Side-chain substitutions in a nanobody directed at a thioesterase domain

The target was a thioesterase domain-containing protein from Alphaproteobacteria, possibly represented here by a single domain.

Target sequence: MTELSVTHPVVTRVAPAELGGPGAPLAEHCSAVAIAALREAVGAGFRMTSLALDVASHPLEDADVELTARIDKRARSIVFASVEARSGMRMVFSAQGLFSAASS

The site lay mostly on beta strands. One ran from target D72 to A75, turned through a loop at R76 and S77, and led into another bearing I78, F80, A81 and S82. Target T49, S50 and the stretch from Q96 to S100 completed the surface.

The binder was a 118-residue nanobody, numbered sequentially along its chain.

Starting sequence: QVQLVESGGGLVQAGGSLRLSCVVSGSLFINAYHGWYRQAPGKQRELVAAIYNPRLIDYVDSVKGRFTISKDNAKKTVYLQMNSLKPEDTADYFCNLFSRAGGSIDVWGQGTQVTVSS

Predicted starting complex, target first:
């Protein structure tokens, strides 16, 4: 299976404060971080049309959180992408985005 | 847990029609991205048509106006109606299902051969 080039995950790191720390991660902060990571992974020419976000309830540790964004499926006019944010072995948030081509 | 079974392939004369069917087992049919791909000998597999919902349908340019993808939710079946077939449409045709449910499932059928003779 592939109509498109193989893509590799994009890994970045963010400080707990960017996710609303200290304390438990905040959904509004996590959504902004998730959207930026997904847009970077998907690239230009696409517009996000849906986002699903799950945010952990446990307090953030005092350590950078690793974000891994990847393309789950890339078709001609639609892209499915996801991002996971982890602190060590603990999931902090996960998000899934649907992107449509911004063609005119 | 998800299986795709294609049928409807065969030998057909140029200008003829075939309808491919892909029956999906399991509960993921409704909210899944369904596609038909094809692979001719010595070529890479390419997208032919895909459907997420009635407002998100995609076709490769070479089949626009000739092929129609559709789905029947009651029968959990995705169809590819292929009209005005040309010898260059000869390929193995594969049904594909992608779903974000269950941790991003990407499943392929075993394929059905379409041969278009001149």
């Amino acid at each position: 299976m592939t109509e498109l080039s193989v893509t590799h995950p994009v890994v970045t790191r963010v400080a707990p404060a960017e996710l609303g720390g200290p304390g438990a991660p905040l959904a509004e902060h996590c959504s902004a971080v998730a959207i930026a990571a997904l847009r970077e992974a998907v690239g230009a020419g696409f517009r996000m049309t849906s986002l699903a976000l799950d945010v952990a309830s446990h307090p953030l540790e005092d350590a950078d959180v690793e974000l891994t964004a990847r393309i789950d499926k890339r078709a001609r006019s639609i892209v499915f992408a996801s991002v996971e944010a982890r602190s060590g072995m603990r999931m902090v948030f996960s998000a899934q985005g649907l992107f449509s081509a911004a063609s005119s | 847990q998800v299986q795709l079974v294609e049928s409807g392939g065969g030998l057909v004369q140029a200008g003829g029609s075939l309808r491919l069917s892909c029956v999906v087992s399991g509960s993921l049919f409704i909210n899944a991205y369904h596609g038909w791909y094809r692979q001719a000998p010595g070529k890479q597999r390419e997208l032919v048509a895909a459907i997420y919902n009635p407002r998100l349908i995609d076709y490769v340019d070479s089949v626009k106006g000739r092929f129609t993808i559709s789905k029947d939710n009651a029968k959990k079946t995705v169809y590819l109606q292929m009209n005005s077939l040309k010898p260059e449409d000869t390929a193995d045709y594969f049904c594909n299902l992608f779903s974000r449910a269950g941790g991003s499932i990407d499943v392929w059928g075993q394929g059905t051969q379409v041969t278009v003779s001149s």

All structures and binding outcomes here came from computed models rather than measurements. Each mutant was built from the best design so far, the incumbent, and compared with it. The starting nanobody had no reliably predicted position on the target.

Swapped into the starting design, the CDR3 substitution D106R was predicted to impair binding. It reversed a charge, but neither design docked convincingly, so no contact could account for the decline.

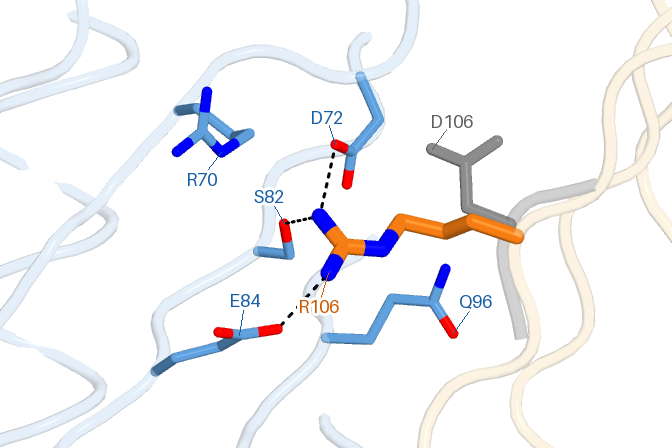
D106R near target R70, D72 and Q96, with the old binder laid onto the new pose; old side chains are gray, new ones orange and target residues blue. Throughout, dashed lines are the polar contacts of just the one model drawn; the text goes by what most predictions agree on, which may be fewer bonds.

In the computational screen, F98V with S104K was predicted to weaken binding. The pair removed an aromatic ring from CDR3 and added a positive charge. The pose remained uncertain, and their effects could not be separated.

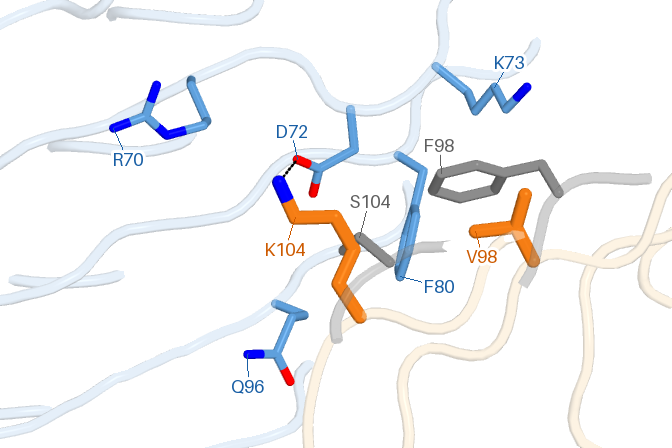
F98V and S104K, with target D72, K73 and F80.

Engagement of the target by the mutant carrying Y52N and F98L was predicted to wane. Aromatic residues in CDR2 and CDR3 gave way to smaller ones, again without a dependable pose to interpret. The starting design remained the incumbent.

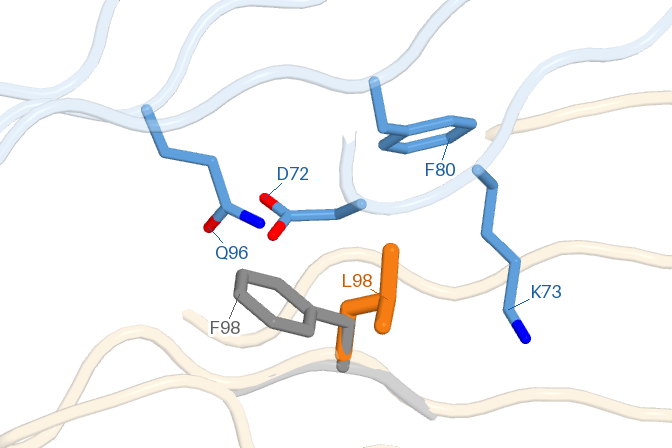
F98L near target D72, K73 and F80, with the old binder laid onto the new pose.

The CDR1 mutant Y33W was classed as affinity-enhancing in the models. A defined complex now emerged, with binder W33 lying against target K73, A75, I78 and F80. The broader indole ring probably covered this patch, including the hydrocarbon stem of the lysine, better than tyrosine could. Y33W was carried forward.

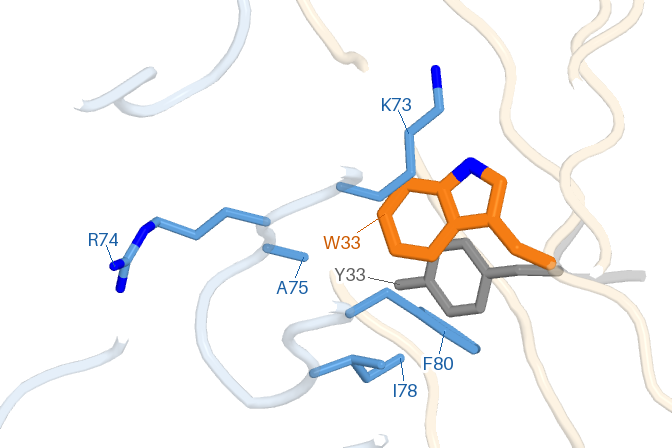
Y33W, with target K73, R74, A75, I78 and F80.

When L56M and R100W were modeled together, the complex was greatly stabilized. In CDR2, binder L56 had rested on target I78, whereas M56 also reached L98. In CDR3, R100 had hydrogen-bonded to target S50 and the Q96 backbone while lying against F80 and Q96. W100 gave up those bonds, formed one to target D72, and extended the packing to A81. Binder W33 also gained contact with target R74. Fuller burial of nonpolar surface was a plausible cause, although neither substitution could be credited alone. Both joined the incumbent.

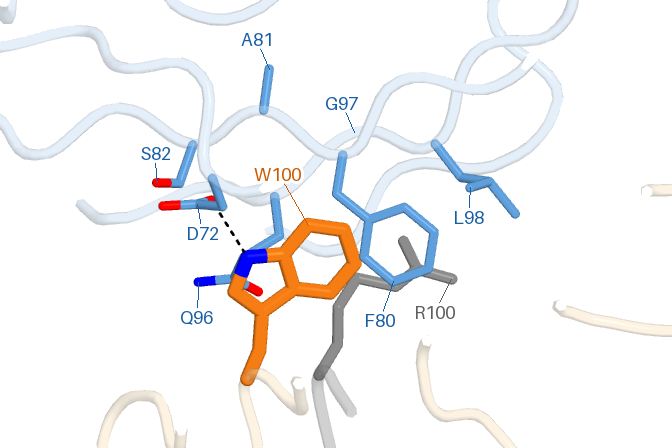
R100W, with target D72, F80, A81 and Q96.

Introduced into this incumbent, the CDR2 substitution I57V left predicted binding essentially unaltered. Both side chains only grazed target S77 and I78, so losing a methyl group probably mattered little. Binder W100 picked up target G97 without evident benefit, and I57 was retained.

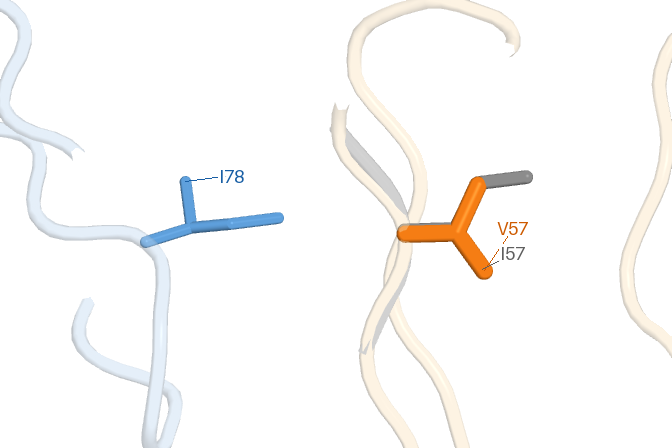
I57V, with target I78.

The CDR2 pair Y52E and D58W was predicted to weaken binding severely, and no reliable pose survived. Binder Y52 had packed against target F80 and L98, an unfavorable setting for a charge. Binder D58 had nestled against target A75 through I78, hydrogen-bonding to the S77 side chain and the backbone of R76 and S77. A bulky tryptophan could hardly reproduce that arrangement. Either substitution might have been responsible.

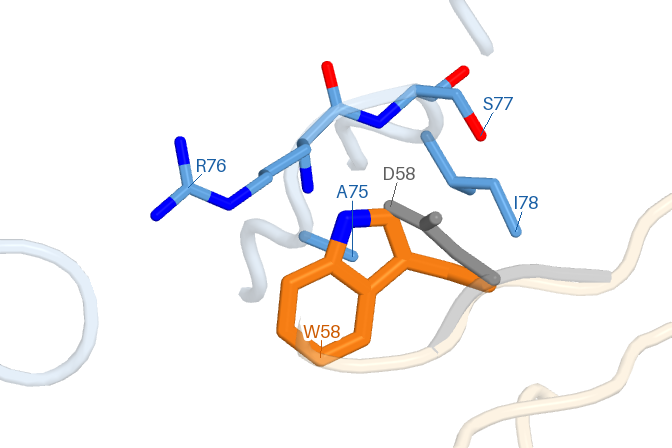
D58W near target A75, R76, S77 and I78, with the mutant laid onto the earlier design's pose.

Modeled engagement by the I57V and W100V double mutant fell sharply, leaving its placement uncertain. Because I57V alone had been neutral, W100V was the likely cause. Valine could neither span target F80, A81 and Q96 as the indole had nor donate a hydrogen bond to D72.

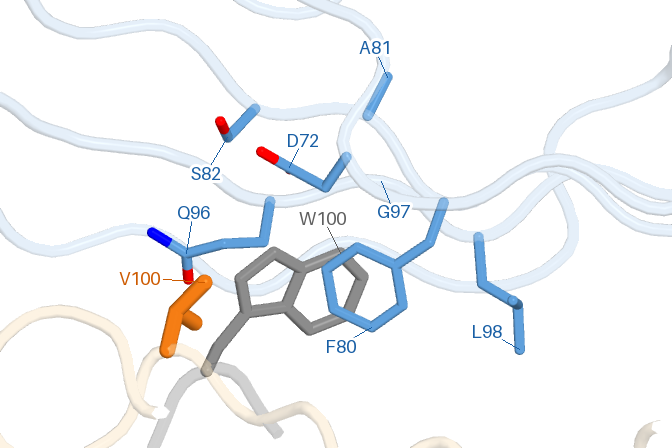
W100V, with target D72, F80, A81 and Q96.

The mutant combining Y52K and F98W was predicted to be strongly affinity-lowering, and it too lacked a credible pose. Lysine brought a charge to where binder Y52 had met target F80 and L98. Tryptophan enlarged binder F98, which had fitted against target D72, K73 and F80. Charge burial, crowding or both could have explained the loss.

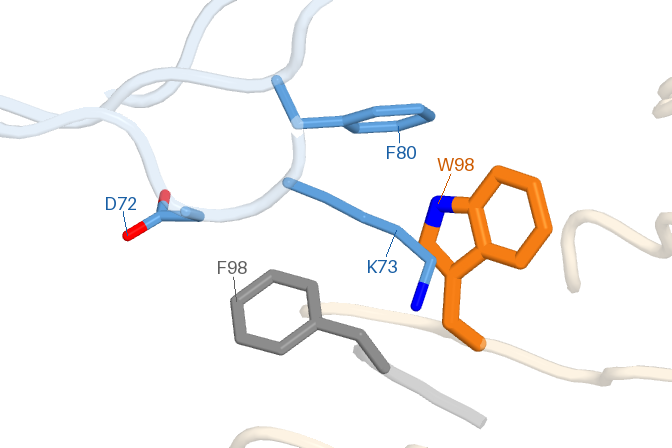
F98W, with target D72, K73 and F80.

When S104N was modeled, the complex was practically unaffected. Neither serine nor asparagine at this CDR3 position made lasting contact with the target, so there was apparently little to gain or lose. The incumbent stood.

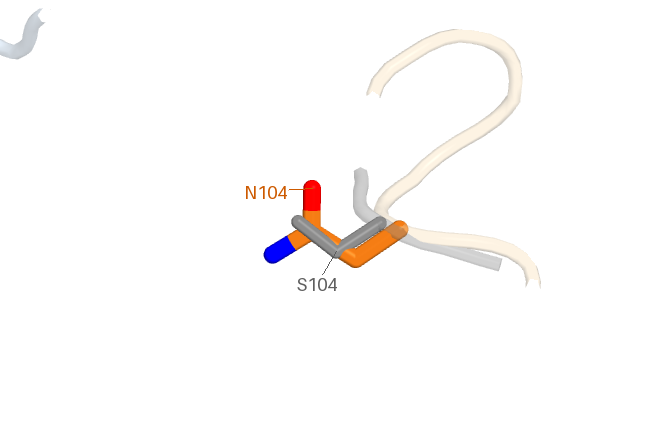
S104N, with no target residue near enough to be drawn.

Placed together in the incumbent, Y52E and D106Q greatly impaired predicted binding, and the docking became unreliable. Glutamate again replaced a ring that had lain on nonpolar surface. Binder D106 had formed a salt bridge with target K73, which neutral glutamine could not preserve. The contribution of each remained unresolved.

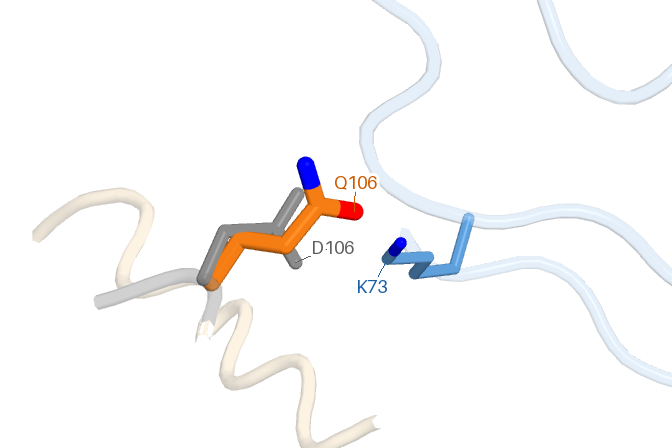
D106Q near target K73, with the mutant laid onto the earlier design's pose.

In the screen, Y52R with D58K was predicted to weaken binding drastically, again with no trustworthy pose. Arginine placed a charge beside target F80 and L98. Lysine could not accept the hydrogen bonds that binder D58 had received from the target loop, and it might also have been repelled by target R76.

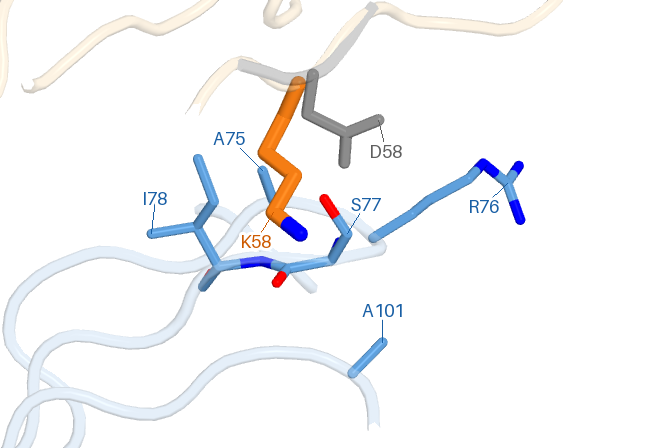
D58K near target A75, R76, S77 and I78, with the mutant laid onto the earlier design's pose.

Engagement by the mutant bearing W33F and W100M was predicted to diminish, although the complex held together. Binder F33 kept target K73, A75, I78 and F80 but no longer reached R74. M100 touched target D72, F80 and Q96, losing A81 and the hydrogen bond to D72. Binder D58 also slipped away from target A75. The smaller side chains appeared to cover the same site less completely.

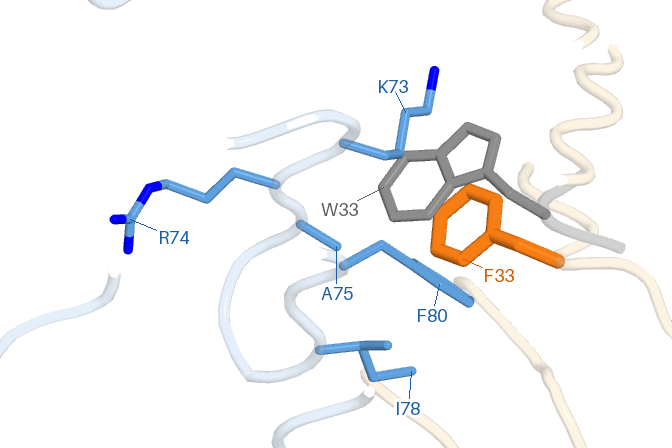
W33F, with target K73, R74, A75, I78 and F80.

The single mutant W100M was classed as strongly affinity-lowering in the models. Methionine packed against target F80, Q96 and G97 but lost A81 and the bond to D72, while binder W33 lost target R74. Hydrophobicity alone thus seemed insufficient at binder position 100, where the indole offered both a flat face and an NH donor. The contacts did not explain why this mutant fared worse than the one that also carried W33F.

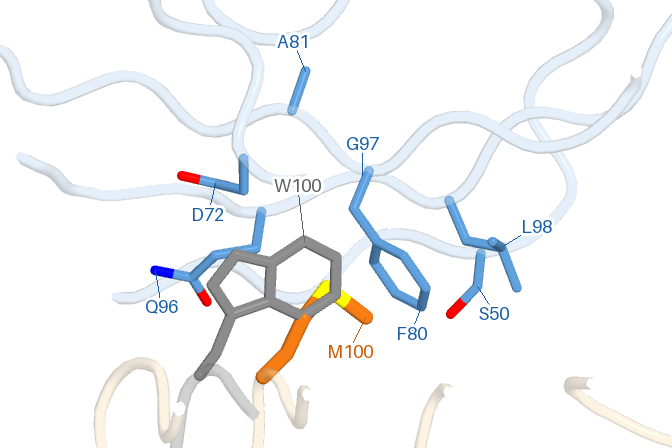
W100M, with target D72, F80, A81, Q96 and G97.

When the CDR3 substitutions N96E and D106Y were modeled, the complex was markedly destabilized. The hydrogen bond from binder N96 to target K73 became a salt bridge from E96. Y106 surrendered the original salt bridge, instead packing on K73 and bonding to the target D72 backbone. Binder Y37 also hydrogen-bonded to K73, while W33 lost target R74. These new contacts did not explain the decline, though rearrangement around the lysine might have disturbed the neighboring fit.

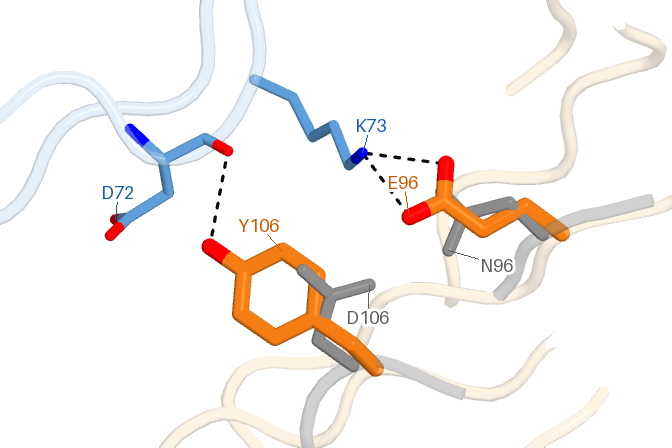
N96E and D106Y, with target D72 and K73.

Swapped into the incumbent, F98Y substantially impaired predicted binding. The ring still lay against target D72, K73 and F80, and its new hydroxyl bonded to D72. Binder W100, however, lost its own bond to D72 and gained contact with target S50, G97 and L98, while W33 lost target R74. The hydroxyl seemed to compete with the tryptophan and displace it, so an added hydrogen bond was no guarantee of improvement.

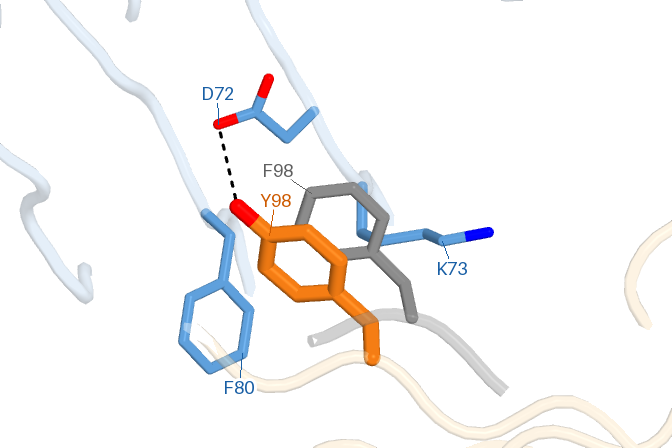
F98Y, with target D72, K73 and F80.

In the screen, Y52V was predicted to strengthen binding. Tyrosine had packed against target F80 and L98, whereas valine met I78 and F80. Binder N31 now contacted target L98, and W100 reached G97. A compact nonpolar side chain probably let the surfaces settle together. This was compatible with the setbacks involving asparagine, glutamate, lysine and arginine here, although each of those had come with another substitution. Y52V was kept.

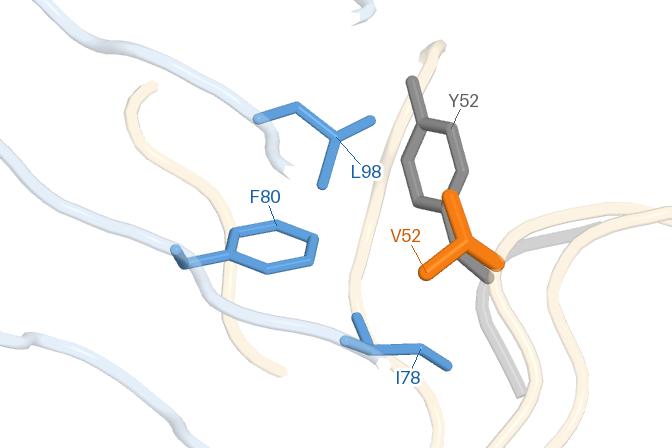
Y52V, with target I78, F80 and L98.

The best design overall therefore carried Y33W, Y52V, L56M and R100W. It had a confidently modeled interface and far better predicted binding than the starting nanobody.

Final sequence: QVQLVESGGGLVQAGGSLRLSCVVSGSLFINAWHGWYRQAPGKQRELVAAIVNPRMIDYVDSVKGRFTISKDNAKKTVYLQMNSLKPEDTADYFCNLFSWAGGSIDVWGQGTQVTVSS

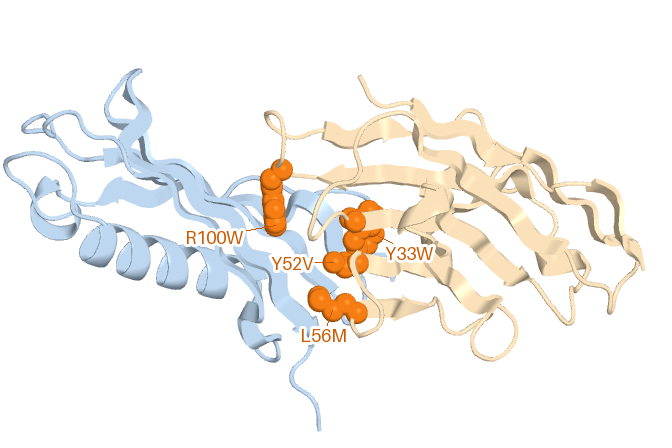
The whole final complex, with the target pale blue, the binder pale orange and side chains that differ from the start as orange spheres.

For this target, the predictions favored close nonpolar coverage of I78, F80 and L98, bordered by specific polar contacts. Tryptophan suited binder position 33, spanning target K73 to A75 as well as I78 and F80, and position 100, where it both packed on F80 and bonded to D72. Phenylalanine at binder position 98, a small nonpolar valine at 52 and methionine at 56 completed the core. At the rim, the best models retained binder N96 and D106 against target K73, and D58 against the R76 and S77 loop, with framework D61 forming a salt bridge to R76. Binder positions 57 and 104 tolerated conservative changes.

The predictions disfavored smaller residues at binder position 100 and a hydroxyl at 98. On the less direct evidence of double mutants, they also argued against placing a charge at 52 or replacing the aspartates at 58 and 106.